The starting design is a nanobody that rests mainly on its long CDR3 loop against L-malyl-CoA/beta-methylmalyl-CoA lyase (citE1) from Haloarcula marismortui. Every structure and outcome here comes from a computer prediction, with nothing measured at the bench.

Target: MTRLCRTFQTAPAAIPNDNSAKFLVSGLTSKGFQAPDWLVPDIEDGTAPSMKDEAVDNIIEHIPDHADDFAGDILPRVEWAYDDANARERGIEQVTRLAEAVGEELDGFVFPKVGRLDDVRDAAGVIADAERDAGLPEGTLEMAIILETAPGRSDLREICQYATDSRLSGLVFGPVDYTAELGGRTLDGERPRWDGLLEALSNETSAADIVAIGGPFDQLFHERAGVTYYNAEGYADQVAYEATIGIDGSWSLHPKQTEQANRIHMPTVEEMERDLHKIESFNEAKREGTGAVVVDGQMVDEATYKNFANTVKTVRAIDETHPAQTEAYYDDDLLARARDVELIFG

Starting nanobody: QVQLQESGGGLVQPGGSLRLSCAASGFTFSQYEMSWVRQAPGEGREWVSYIYESGGSTYYADSVKGRFTIARDNVKNTLYLLMDSLKSDDTAVYYCARGFTVYYRGTYRYGMDVWGQGTQVTVSS

Backbone model:
């Protein structure tokens, strides 16, 4: 896995406020563990219909002021829908305007409500056309899509296979729109569980070596005795579950959620010490001419070595983008070992 | 580490005044909305007042409107509650709280994530 995305933070690109770019600028300027791997300036569901043009204007105005200091990637979510020609037309205009005005500062686009593979190819074609019109090198701008339609789910495997030789770098789950399209219901306060979909998403994106990102957690606050409290535990539980089933990143609605998700997606100090020890021991045994070795009661061969190598690769990817985070999270000696160890099998 | 530390509580007679302070550290104070919340003996917490990051907009519970004033000093990283015309019903532990707002699906939603230890205000004849 080479594409870092512990966090996919949507930020409304325009809100009804004297400072309509408030959340966009907050996302661009967050520091430390509040800095997302992917910032998603949101023109689509995050911005009111009457404010879509202002959202595009805000992105054009503010991205150049902040992009040089922003360590992560910036991928606006434009309008799109496989079954709505007007939404597609507005999305095409938004991609075209943004690529022309700030395409050198952007890393790609997020397309919501995609349909089958042909619709995904159409969306990729919109980006390719915008690159040409803006004078950008082919492949400059990536694509991520939101898997939130029945046709999209039906073509999940085909879409992921298409990604192996295209600009498509990530798939994101949209549970609200997906549930609505299937005619799903909330009964007695029970929200649909899409564990099977998330498992399939993790499997198919892993097969294609692209990122899988979970859906938003919108139970942001809970009320107790007339006072509203941030629901930190609920979000942490969802992010932890996503990590355990191999989802690469989590959707965040605010820098506070981003901080939690970034930390939960870090390899723990214990995991890193364990896996480095196994790698280092295997490398030593290899130099001495020993084949497979037993380390701490576990056989280490090429297949199991790759599992331990994934921990180091993850830390290196975070370290390259956010060295302040890794330097705060790991002690100097542990981080130096992760930076320096030879990965014989990758 | 994020810290909120209240001060300025005490014993006061009905009709009196107090000024509560809350010193904030460990975060960029000017980027967060702030609230005062109180808890009377044997009761749940009750929201008292709220102020925007800039200090430009303030909101009050009906029970304190016209008598209490919330203010902030973003240079000194300090939140204030000026309480006038105090009544026995105002007796409570007063908490400073940090919150944040999310704009999601057309709605502003607000909640609190960090709390101070509280300062006791007692209004007694």
């Amino acid at each position: 896995m080479t594409r870092l995305c512990r966090t996919f933070q949507t930020a409304p690109a325009a809100i009804p406020n004297d400072n309509s770019a408030k959340f966009l600028v907050s996302g661009l300027t967050s520091k430390g563990f509040q800095a997302p791997d992917w910032l998603v300036p949101d023109i689509e569901d995050g911005t009111a219909p009457s404010m879509k043009d202002e959202a595009v204007d805000n992105i054009i105005e503010h991205i150049p002021d902040h992009a040089d200091d922003f360590a992560g990637d910036i991928l606006p979510r434009v309008e799109w829908a496989y079954d709505d020609a007007n939404a597609r037309e507005r999305g095409i205009e938004q991609v075209t305007r943004l690529a022309e005005a700030v395409g050198e500062e952007l890393d790609g686009f997020v397309f919501p409500k995609v349909g089958r593979l042909d619709d995904v190819r159409d969306a990729a074609g919109v980006i390719a056309d915008a690159e040409r019109d803006a004078g950008l090198p082919e492949g400059t701008l990536e694509m991520a899509i939101i898997l939130e339609t029945a046709p999209g789910r039906s073509d999940l495997r085909e879409i992921c296979q298409y990604a192996t030789d295209s600009r498509l770098s990530g798939l994101v789950f949209g549970p609200v729109d997906y549930t609505a399209e299937l005619g799903g219901r909330t009964l007695d306060g029970e929200r649909p569980r899409w564990d099977g979909l998330l498992e399939a998403l993790s499997n198919e994106t892993s097969a294609a070596d692209i990122v899988a990102i979970g859906g938003p957690f919108d139970q942001l606050f809970h009320e107790r005795a007339g006072v509203t409290y941030y629901n930190a535990e609920g979000y942490a539980d969802q992010v932890a579950y996503e990590a355990t089933i191999g989802i690469d990143g989590s959707w965040s609605l605010h820098p506070k959620q981003t901080e939690q998700a970034n930390r939960i997606h870090m390899p723990t100090v214990e995991e890193m010490e364990r896996d480095l020890h196994k790698i280092e021991s295997f490398n030593e045994a290899k130099r001495e001419g020993t084949g497979a070795v037993v380390v701490d009661g576990q056989m280490v061969d090429e297949a199991t070595y790759k599992n331990f190598a994934n921990t180091v690769k993850t830390v290196r990817a975070i370290d390259e983008t956010h060295p302040a985070q890794t330097e705060a999270y790991y002690d100097d000696d542990l981080l130096a070992r992760a930076r320096d160890v030879e990965l014989i099998f990758g | 580490q994020v810290q909120l530390q209240e001060s300025g509580g005490g014993l006061v007679q009905p009709g009196g005044s107090l000024r509560l302070s809350c010193a904030a550290s460990g975060f960029t104070f000017s980027q967060y909305e702030m609230s005062w919340v109180r808890q009377a003996p044997g009761e749940g917490r009750e929201w008292v007042s709220y102020i925007y990051e800039s200090g430009g907009s303030t909101y009050y519970a009906d029970s304190v409107k016209g008598r209490f004033t919330i203010a902030r000093d973003n240079v000194k990283n300090t939140l204030y509650l000026l309480m006038d015309s105090l009544k026995s019903d105002d007796t409570a532990v007063y908490y400073c709280a940090r919150g944040f707002t999310v704009y999601y699906r057309g709605t502003y939603r607000y909640g609190m994530d960090v709390w101070g230890q509280g300062t006791q205000v007692t209004v007694s004849s």

Numbering is sequential along each chain, and residues belong to the nanobody unless marked as the target's. In CDR3, F100 and V102 lie against the target's H254 and nearby residues, while Y103 and Y108 cover its I15 and P16. The backbones of Y110 and M112 hydrogen-bond to a target strand. D113 forms a salt bridge with target K256, as E33 and E53 do with target K22. Each new design modifies the best so far, the incumbent.

The first is Y32N+D113T. Y32, in CDR1, grazes target Q34, and D113 leans on target Y230 beside its salt bridge. The design ranks far lower. N32 hydrogen-bonds to target K256, but T113 only brushes target Y230. Losing the charge pair is a plausible cause, though neither swap is tested alone.

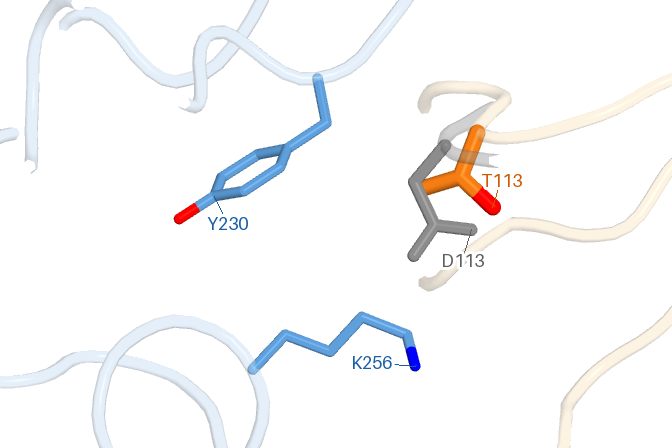
D113T beside target Y230 and K256, with the old side chain gray, the new one orange and target residues blue. Throughout, dashed lines are the polar contacts of just the one model drawn; the text counts only contacts that most of the models share.

Y52S+Y110F changes a CDR2 tyrosine with no lasting contact and a CDR3 tyrosine whose backbone bonds to target T228. This is a better predicted binder and becomes the incumbent. S52 makes no stable contact, F110 keeps the backbone bond, and E33 loses its salt bridge, so the contacts don't explain the gain.

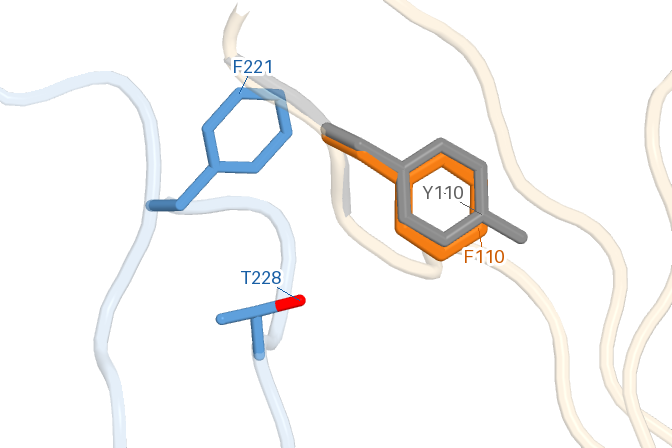
Y110F beside target F221 and T228.

In V102Q+Y108V, the old valine touches target L220 and H254, while the tyrosine covers target I15 and P16 and hydrogen-bonds to the proline's backbone. Together the swaps are predicted to impair binding severely. Q102 lies against target L220 and F221, V108 loses touch, and Y103 slips off target P16. Both a polar amide on a greasy patch and the missing ring may contribute.

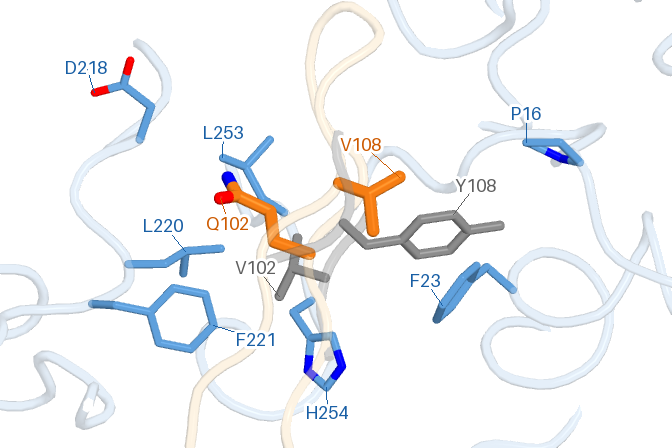
V102Q+Y108V with target residues including P16, L220, F221 and H254.

S57R+F110Y replaces a CDR2 serine that makes no regular contact and restores the hydroxyl at 110, whose backbone bonds to target T228. The ranking hardly moves, and the incumbent stays. R57 skims target N17, Y110 keeps its bond, and R109 loses one to the backbone of target D218. A backbone contact presumably works with either ring at 110.

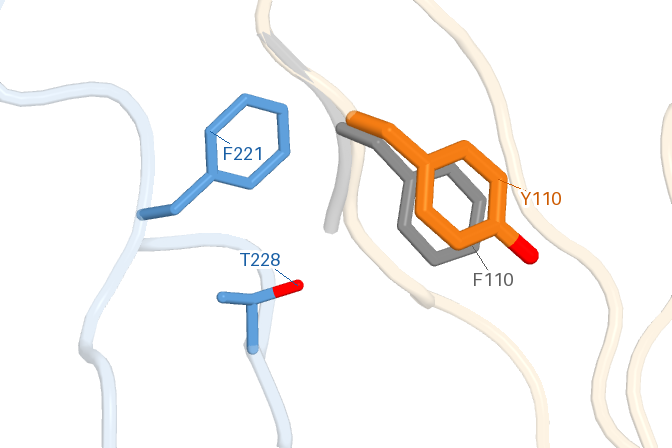
F110Y beside target F221 and T228.

Y108T+M112R alters the tyrosine on target I15 and P16, and the methionine paired backbone to backbone with target T228 and Y230. Predicted binding is about the same, so neither swap is kept. T108 disengages, while R112 preserves the pairing, touches target V227 and adds hydrogen bonding to target T228. T101 also meets target F23. These gains may offset the lost ring.

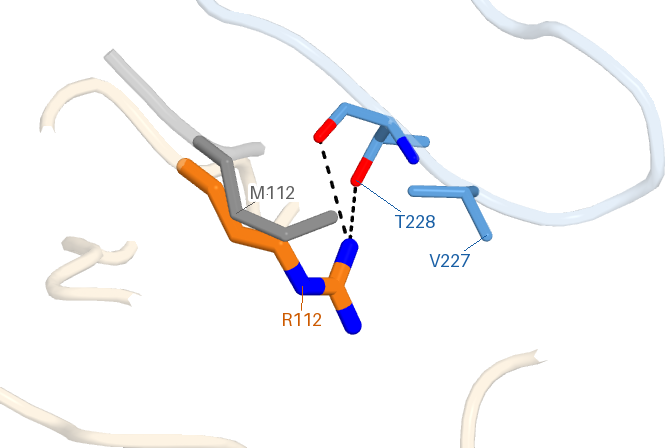
M112R beside target V227 and T228.

Next comes R105K+F110Y. In the incumbent, CDR3's R105 forms a salt bridge with target D45 and touches target V176, while F110 bonds to target T228. The design ranks slightly higher and takes over. K105 keeps the bridge without the valine contact, and Y110 keeps the backbone bond. No new contact accounts for the small gain.

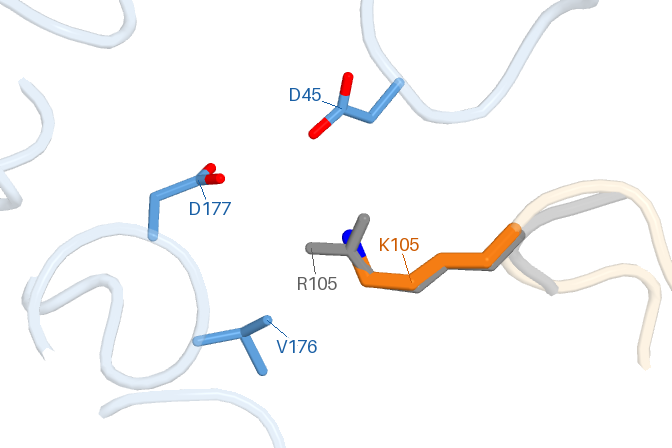
R105K among target D45, V176 and D177.

Y32V+V102L+Y110L+M112W changes Y32, now hydrogen-bonded to target Q34, V102 on target L220 and H254, and both residues bonded to the target strand. It is expected to be a much weaker binder. L102 keeps its contacts and W112 adds target V227, but V32 disengages, L110 loses the backbone bond, and Y108 leaves target I15 and P16. The combined changes in shape may shift CDR3, with no single culprit identifiable.

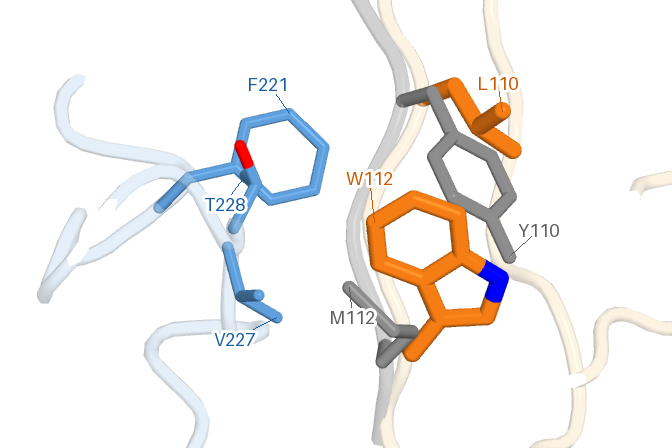
Y110L+M112W beside target F221, V227 and T228.

F100Y+Y103L+Y108L+Y110R edits four CDR3 aromatics. F100 sits among target F221, Y230, H254 and K256, and Y103 against target P12, I15, P16 and F23. Y108 shares that second patch, and Y110 bonds to target T228. The result ranks far below the incumbent. The nanobody cannot be placed reliably, leaving no new contacts to read. Disturbing both patches at once probably removes too much of the fit.

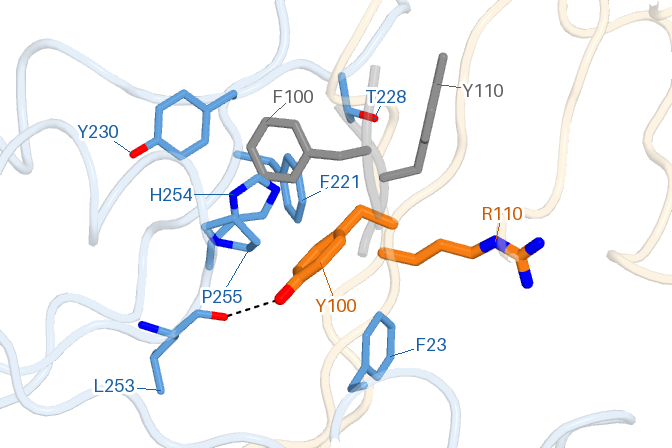
F100Y+Y110R with target residues including F221, T228, Y230 and H254.

G26R+Q31R puts arginines at two CDR1 positions with no consistent hold on the target. Predicted binding is essentially unchanged, and the incumbent stands. R26 stays free, while R31 hydrogen-bonds to target S26 and T29. Y110 loses its backbone bond, which may cancel the benefit, or exposed hydrogen bonds may simply be worth little in competition with water.

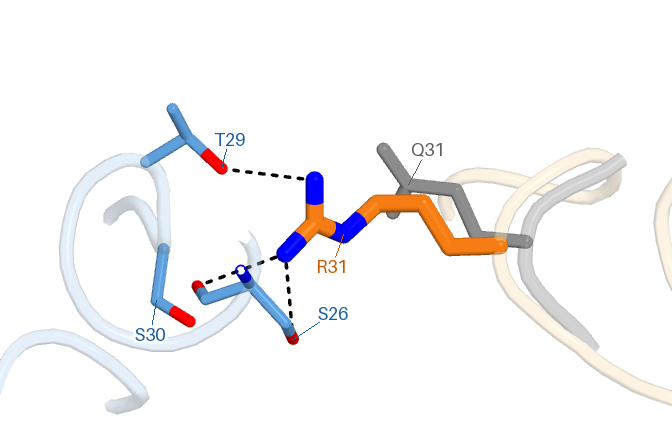
Q31R beside target S26, T29 and S30.

In T28K+Q31R+K105R, neither old CDR1 residue engages the target, and K105 pairs with target D45. This design ranks about level and is set aside. K28 finds no partner, R31 only grazes target S26, T29 and S30, and R105 bridges target D45 and D177. Either positive side chain seems adequate at 105.

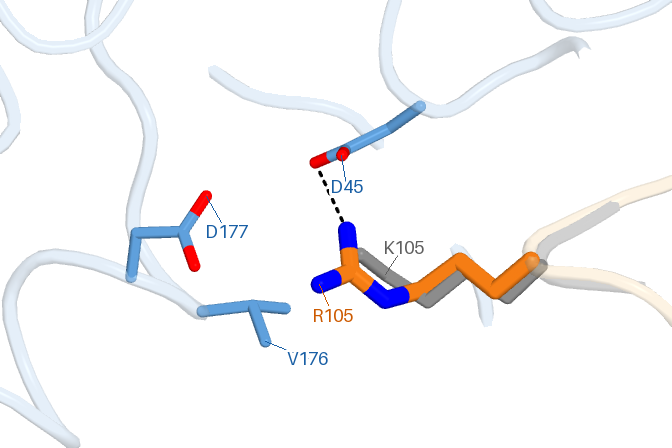
K105R among target D45, V176 and D177.

Q31R+Y32W+Y108W+R109K spans two loops. Q31 is free, Y32 bonds to target Q34, Y108 covers target I15 and P16, and R109 rests on target F221. The combination is predicted to improve binding and becomes the incumbent. R31 hydrogen-bonds to target S26, T29 and S30, and W32 settles against target H254 and K256. W108 trades its hydrogen bond for contact with target F23, and K109 stays on target F221. Since earlier Q31R designs bring no gain, the broad ring at 32 is an appealing explanation, though it is not isolated.

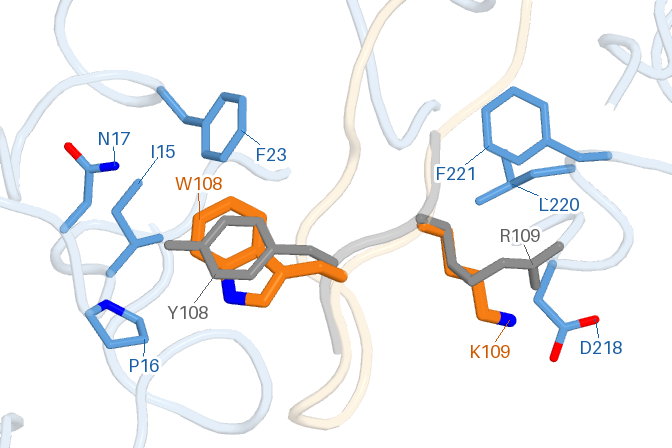
Y108W+R109K with target residues including I15, P16, F23 and F221.

F100W+W108Y enlarges the ring among target F221, Y230, H254 and K256, and shrinks the one on target I15, P16 and F23. It is a comparable predicted binder and is not adopted. W100 keeps the same partners, and Y108 gives up target F23 but regains its bond to target P16. Both sites appear to accept more than one aromatic.

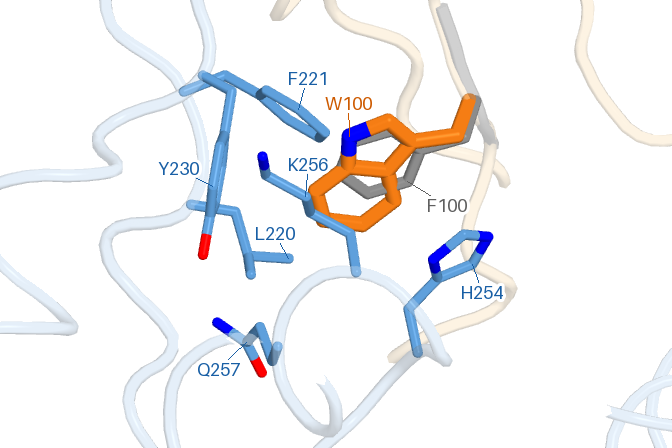
F100W with target residues including F221, Y230, H254 and K256.

F27Y+S30D+W108Y+K109R changes two CDR1 residues without stable contacts, along with W108 on target I15, P16 and F23, and K109 on target F221. Expected to be a slightly stronger binder, it replaces the incumbent. Y27 and D30 remain unengaged, R109 stays on target F221, and Y108 again bonds to the backbone of target P16. That bond also returns in the previous design without a gain, so the cause is unclear.

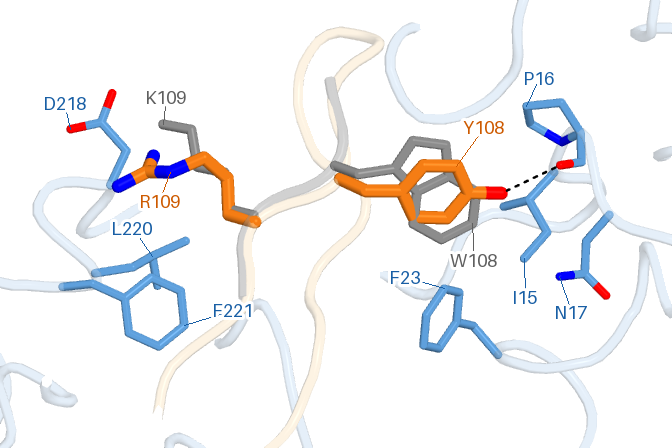
W108Y+K109R with target residues including I15, P16, F23 and F221.

F100T+Y108M+M112L replaces the ring among target F221, Y230, H254 and K256, the ring on target I15 and P16, and the methionine paired with the target strand. This is a far poorer predicted binder. T100 retains only target Y230 and H254, M108 moves to target F23, and R31 lets go of target S26. L112 preserves the backbone pairing, making the lost rings the likelier cause.

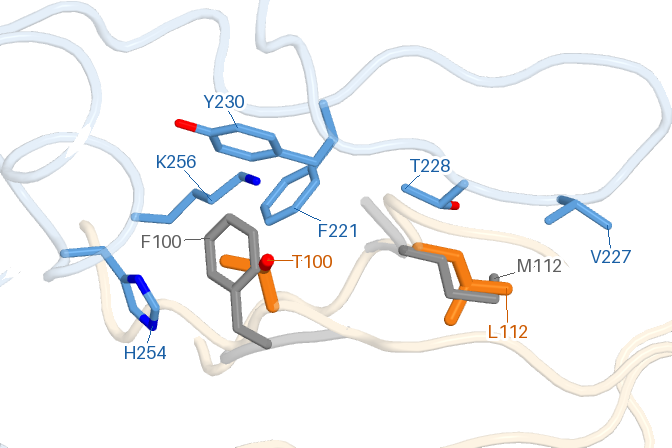
F100T+M112L with target residues including F221, T228, Y230 and H254.

The best design overall carries F27Y+S30D+Q31R+Y32W+Y52S+R105K, with positions 108 to 110 back at their original residues. It ranks far higher than the start, and its interface is predicted with confidence.

Final nanobody: QVQLQESGGGLVQPGGSLRLSCAASGYTFDRWEMSWVRQAPGEGREWVSYISESGGSTYYADSVKGRFTIARDNVKNTLYLLMDSLKSDDTAVYYCARGFTVYYKGTYRYGMDVWGQGTQVTVSS

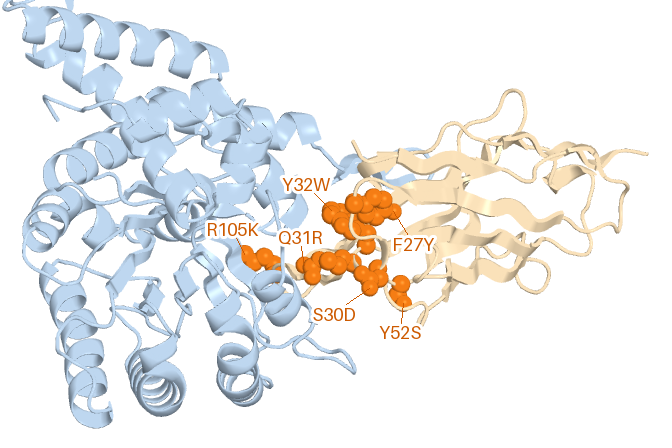
The final complex, with the target pale blue, the nanobody pale orange and side chains that differ from the start as orange spheres.

Against this target, the predictions favor a CDR3 that lays aromatic rings on two patches: phenylalanine or tryptophan at 100 against target F221, Y230, H254 and K256, and Y103 with tyrosine or tryptophan at 108 over target I15 and P16. The best designs also keep a small hydrophobe at 102, Y104 on target D218 and L253, and W115 on target V227 and Y229. Backbone bonds from an aromatic 110 and a more tolerant 112 hold the target strand.

Around that core, they favor complementary charges, with D113 facing target K256, E53 facing target K22, and lysine or arginine at 105 near target D45. In CDR1, R31 and W32 extend the interface. Avoid stripping several CDR3 rings together, and be wary of a polar 102 or a neutral 113, although these warnings all come from combined swaps. Adding positive residues around the rim, without other improvements, brings little predicted benefit.